The target is a DNA transformation protein from Alphaproteobacteria, or possibly a single domain of it. The site combines a stretch of strands, bearing both basic and hydrophobic side chains, with neighbouring loops and the amino terminus. The binder is a nanobody of 122 residues.

Target sequence: MSISDADIAFAKELFAPLGGVTHRKMFGGICLYRDGDIFALVSSEGQIYLKALGNVASTMADDGSSQFHNMPYWSLPDSALDDPEAACDLARISMASLS

Starting nanobody: QVQLQESGGGLVQPGGSLTLSCAASGYTSSIFAVGWFRQAPGKENEGVAAIYVPAGYTTYADSVKGRFTISRDNAKDTVYLRMNSLKPEDTAIYYCASISSESLAEDEYQYWGQGTQVTVSS

Numbering runs sequentially along each chain and follows no antibody scheme. However believable they look, the structures and binding effects described here are computed, not measured.

In the starting model, the target's Phe27 lies among nanobody residues from the framework, CDR2 and CDR3. CDR2 also meets the target loop carrying Phe68, His69 and Met71, while acidic side chains in CDR3 pair with the target's Arg24, Lys25 and Lys51.

The first mutant, S101Y, puts a large aromatic ring on a CDR3 position where serine has no lasting contact with the target. The modelled interface deteriorates sharply, and the nanobody can no longer be placed with confidence. No lost contact explains this, though the loop may need a small residue here to hold its shape.

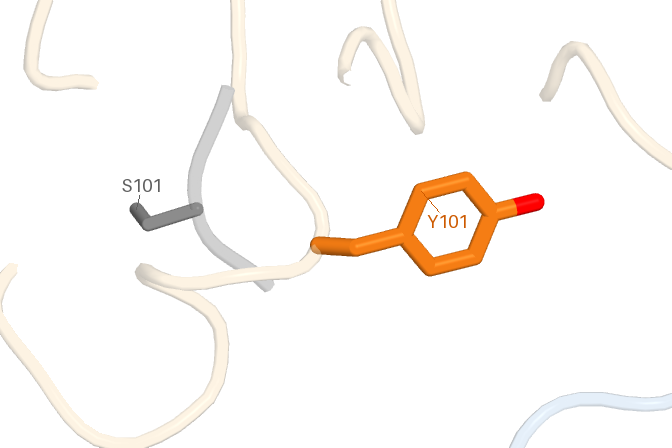
The S101Y edit, with the old side chain in gray and the new in orange; target residues, blue in these close-ups, are too distant to appear here. Each close-up shows one of several predicted models, with close polar atoms joined by dashes; the discussion ignores those that don't recur across predictions.

D107A removes a CDR3 carboxylate that forms a salt bridge with the target's Arg24. Against the starting design, the modelled interface deteriorates badly. There is no reliable arrangement to inspect, but losing the charge pair is a likely cause, as alanine offers the arginine no polar partner.

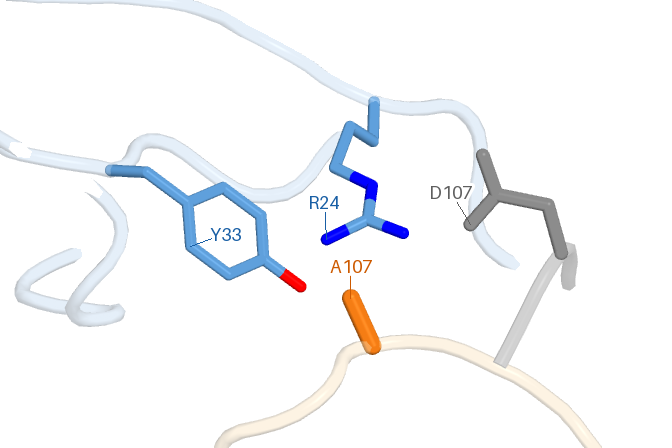
D107A laid onto the earlier design's pose, with target Arg24 and Tyr33.

Next door, E106H replaces a glutamate that lies against the target's Lys25, Met26 and Phe27, forms a salt bridge with Lys25, and hydrogen-bonds to the backbones of Lys25 and Phe27. A large deterioration of the modelled interface follows, leaving the binding mode uncertain. Histidine is stiffer and mostly neutral, so it probably cannot reproduce the glutamate's reach or its charge pairing.

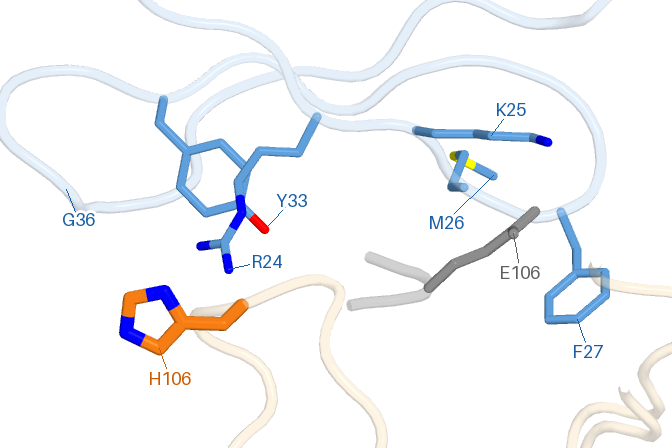
E106H superimposed on the earlier pose, with target residues including Arg24, Lys25, Met26 and Phe27.

D107K reverses the charge of the nanobody aspartate paired with the target's Arg24. The modelled interface deteriorates severely, and no trustworthy complex emerges. Repulsion between lysine and arginine may contribute, although the alanine mutant suggests that simply losing the aspartate is enough.

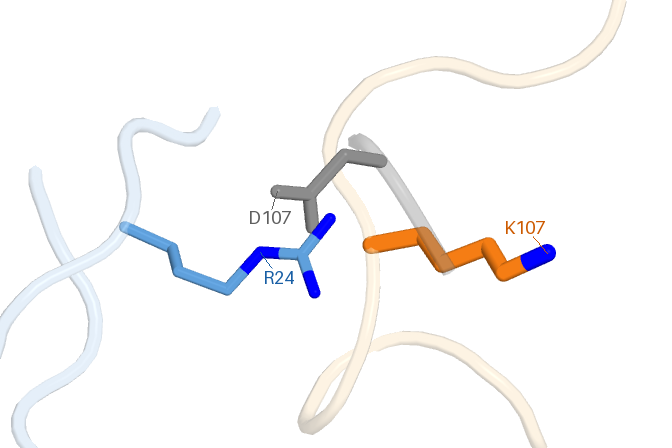
D107K beside the target's Arg24.

In CDR2, Tyr57 rests against the target's Phe68 and His69, and Y57I exchanges its ring for a branched aliphatic group. Here the modelled interface deteriorates greatly, with the docking left in doubt. Hydrophobicity alone seems insufficient, perhaps because a flat, longer side chain fits those target rings better.

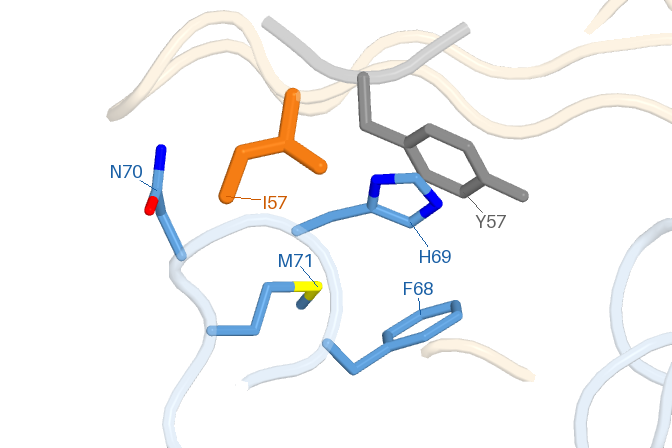
Y57I with target Phe68, His69, Asn70 and Met71.

A105M lengthens a small CDR3 side chain that sits against the target's Arg24. The result is a steep deterioration of the modelled interface, with no dependable placement of the nanobody. Methionine plausibly needs more room than is available where CDR3 runs close to the target strand.

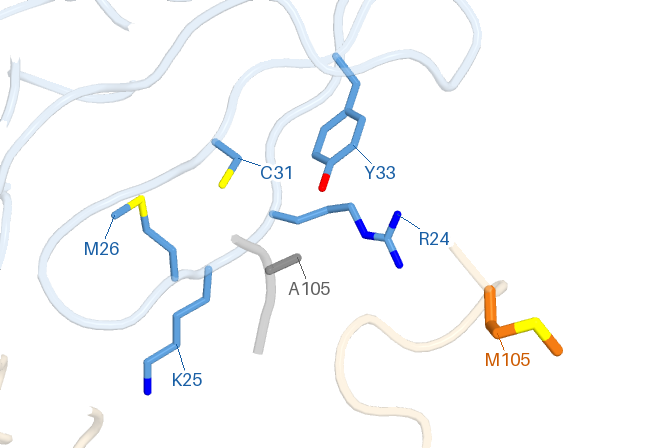
A105M overlaid on the earlier pose, near target Arg24, Lys25, Met26, Cys31 and Tyr33.

Gly35, in CDR1, only grazes the target's Phe27, and G35N gives it a polar side chain. The modelled interface deteriorates heavily, and the partners find no convincing fit. The glycine may matter for the space it leaves, either for the target's ring or for the nanobody's own packing.

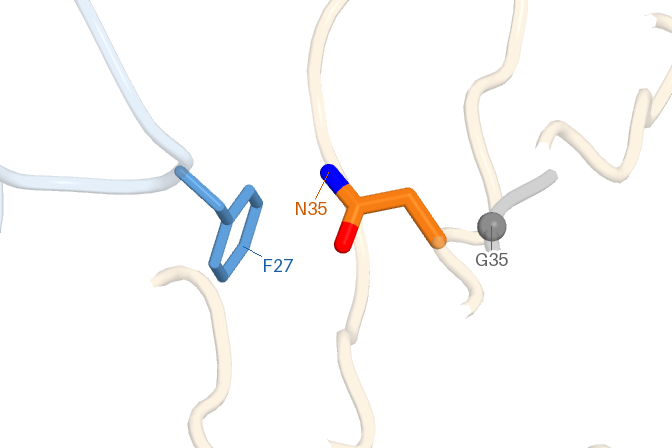
G35N and the target's Phe27.

Y52M replaces a CDR2 tyrosine that hydrogen-bonds to the backbone of the target's Phe27 and leans on its Met71. Relative to the start, the modelled interface deteriorates sharply, and new contacts cannot be assigned reliably. Methionine keeps some hydrophobic bulk but has neither the rigid ring nor the hydroxyl, and either loss could be responsible.

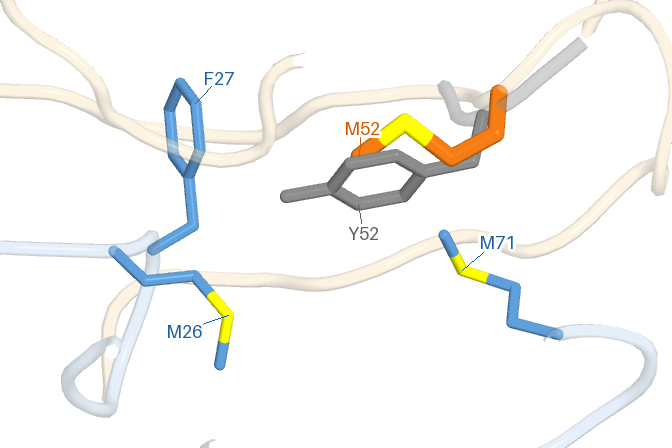
Y52M among target Met26, Phe27 and Met71.

S100N swaps one small polar residue for a slightly larger one, at a CDR3 position without any persistent target contact. The modelled interface improves, and this mutant becomes the best design so far, so Asn100 is carried forward. The asparagine makes no regular contact with the target either, leaving the gain unexplained at the interface. It might help CDR3 settle into a suitable conformation.

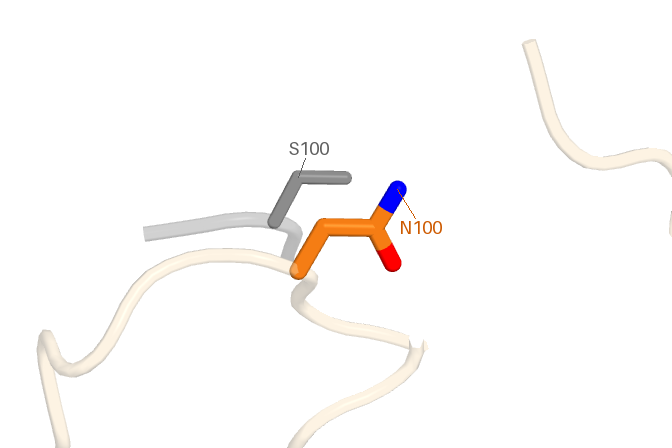
S100N, with no target residue near enough to be drawn.

On that background, A50R introduces a long, charged side chain in CDR2, where alanine's methyl group meets the target's Phe27. The modelled interface deteriorates drastically, and the complex is no longer well defined. Arginine probably crowds the space that the phenyl ring occupies, and burying its charge would add to the cost.

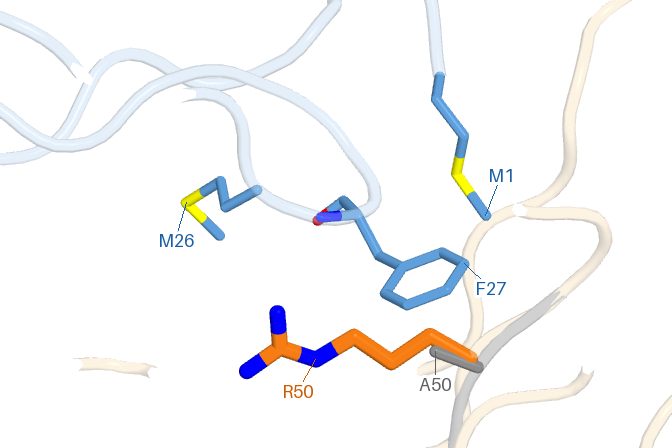
A50R placed on the earlier pose, with target Met1, Met26 and Phe27.

D107R puts arginine in place of the CDR3 aspartate that bridges to the target's Arg24. Compared with the best design so far, the modelled interface deteriorates by a wide margin and yields no credible docking. Alanine, lysine and arginine all fare similarly, which points to the loss of aspartate itself, whether for its charge or for a role in shaping the loop.

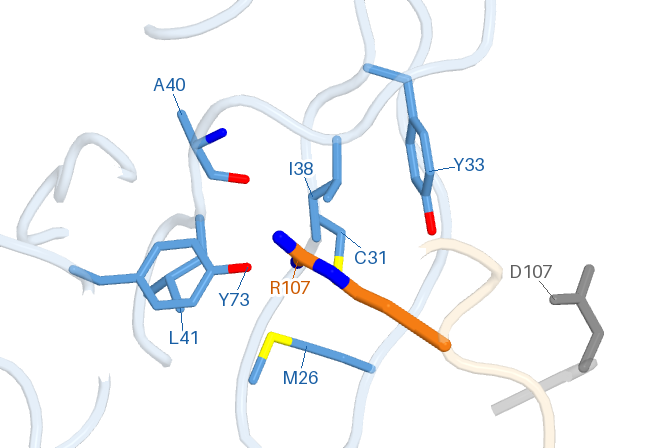
D107R laid onto the earlier pose, with target residues including Met26, Cys31, Tyr33 and Ile38.

F32Y adds a hydroxyl to a CDR1 phenylalanine that, in the best design so far, just brushes the target's Met71. With this edit the modelled interface improves, and Tyr32 is kept alongside Asn100. The tyrosine now sits properly against Met71. In CDR2, Pro54 gains contact with the target's Asn70 and Met71, and Ala55 with Asn70, while Leu104 in CDR3 loses touch with the target's Cys31. The benefit seems to come from closer seating against this target loop, since no hydrogen bond from the new hydroxyl to the target appears.

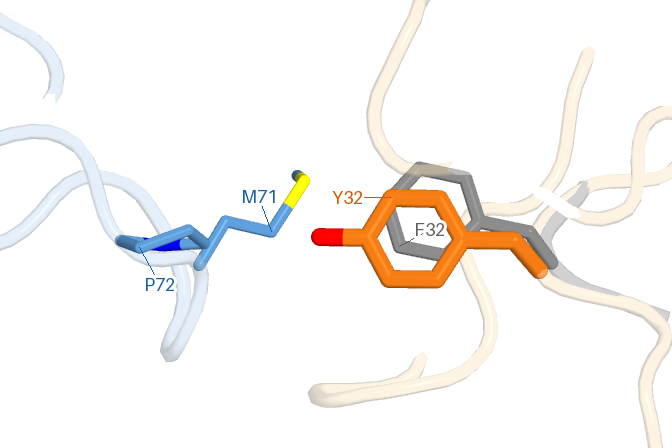
F32Y next to target Met71 and Pro72.

A55V enlarges the CDR2 alanine that now lies against the target's His69 and Asn70. The modelled interface deteriorates, and the edit is dropped. Valine contacts the target's Asn70 and Met71 instead, but the nanobody's Pro54 loses both of those partners and its Tyr52 stops packing against target Phe27. Leu104 in CDR3 picks up the target's Cys31 and Ile38, evidently without making up the difference. The branched side chain may be levering CDR2 out of its close fit.

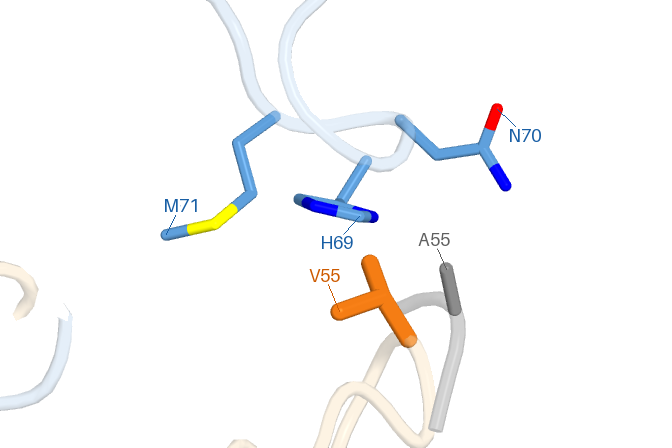
A55V with target His69, Asn70 and Met71.

Y52W places a larger aromatic group where the nanobody's tyrosine touches the target's Phe27 and Met71 and hydrogen-bonds to the Phe27 backbone. This brings a large deterioration in the modelled interface. Tryptophan still touches both residues, but its position loses the hydrogen bond. Nanobody Pro54 parts from target Asn70 and Met71, and Ala55 from Asn70, although in CDR3 Leu104 regains target Cys31 and Glu106 bonds to the Phe27 backbone. Taken with Y52M, this suggests that the position needs tyrosine's particular combination of size and hydroxyl.

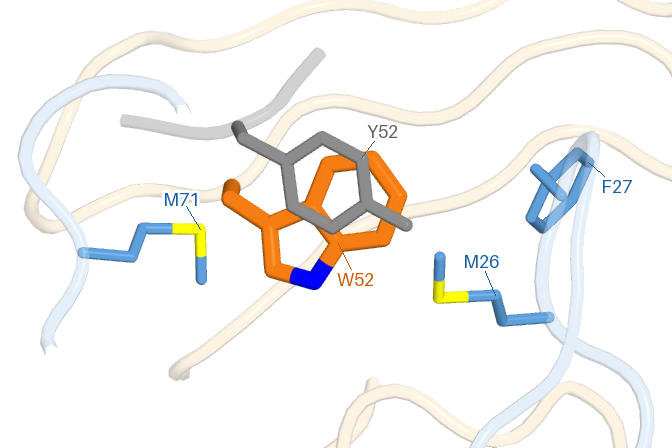
Y52W beside target Met26, Phe27 and Met71.

A50I adds uncharged, branched bulk to the CDR2 alanine that contacts the target's Phe27. The modelled interface deteriorates severely, and the nanobody's position becomes uncertain. Because hydrophobic isoleucine and charged arginine are both so costly, size is the likeliest shared problem.

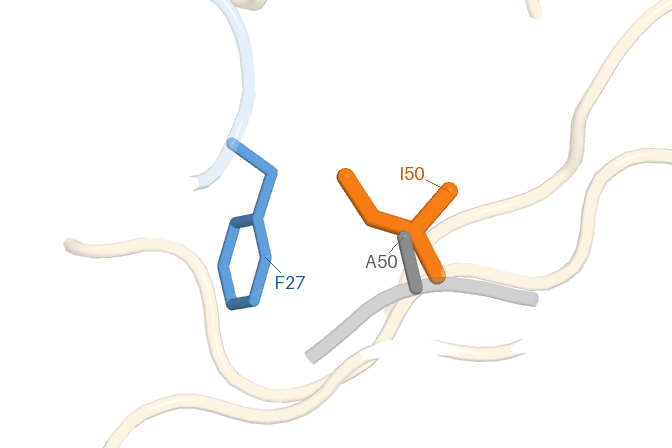
A50I and the target's Phe27.

G35E installs a carboxylate at the CDR1 glycine that lies just within reach of the target's Phe27. The modelled interface deteriorates greatly, with no secure binding mode. As with asparagine, the added side chain probably has nowhere to go, though both replacements are polar, so crowding cannot be separated from the cost of burying a polar group.

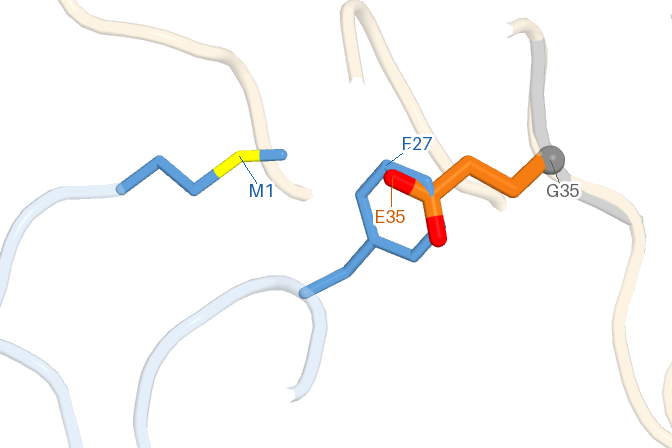
G35E superimposed on the earlier pose, with target Met1 and Phe27.

The best design overall is F32Y+S100N. Its modelled interface is greatly improved over the start and is predicted with confidence.

Final nanobody: QVQLQESGGGLVQPGGSLTLSCAASGYTSSIYAVGWFRQAPGKENEGVAAIYVPAGYTTYADSVKGRFTISRDNAKDTVYLRMNSLKPEDTAIYYCASINSESLAEDEYQYWGQGTQVTVSS

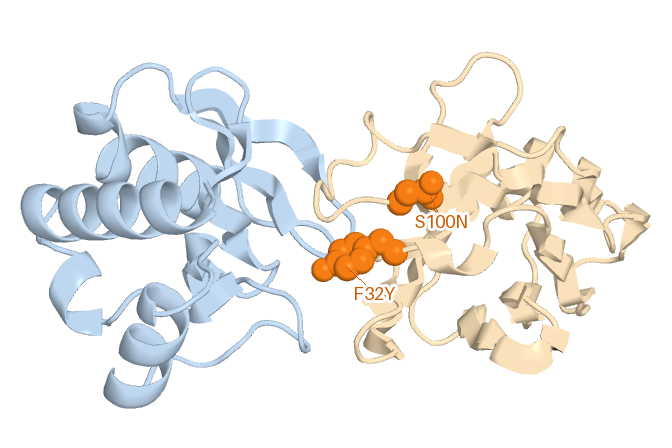
The whole final complex, with the target in pale blue, the nanobody in pale orange, and the side chains changed by F32Y+S100N as orange spheres.

The predictions favor a binder that gives the target's Phe27 a close-fitting pocket. The nanobody's Phe37, Ala50, Tyr52, Thr59, Glu106 and Tyr109 surround that residue, and the small size of Ala50 and nearby Gly35 appears to leave it room. At binder position 52, tyrosine is preferred to methionine or tryptophan, probably because it supplies both packing and a hydrogen bond to the target backbone.

Along the target loop from Phe68 to Met71, the models favor tyrosines at binder positions 32 and 57, with compact Pro54 and Ala55 lying close to the loop. In CDR3, Leu104 provides a hydrophobic contact with the target's Met26, Met71 and Tyr73. Acidic residues suit the basic part of the site: binder Glu102 pairs with target Lys51, Glu108 pairs with target Arg24, and Glu106 runs backbone to backbone with target Lys25. The binder's Asp107 is preferred to every replacement tried, even though its salt bridge is absent from the final model, and Asn100 is favored over serine without a steady contact of its own.

On the binder, the predictions argue against extra bulk at positions 35, 50, 55, 101 and 105, against removing the acids at 106 and 107, and against trading the tyrosines at 52 and 57 for side chains that are merely hydrophobic.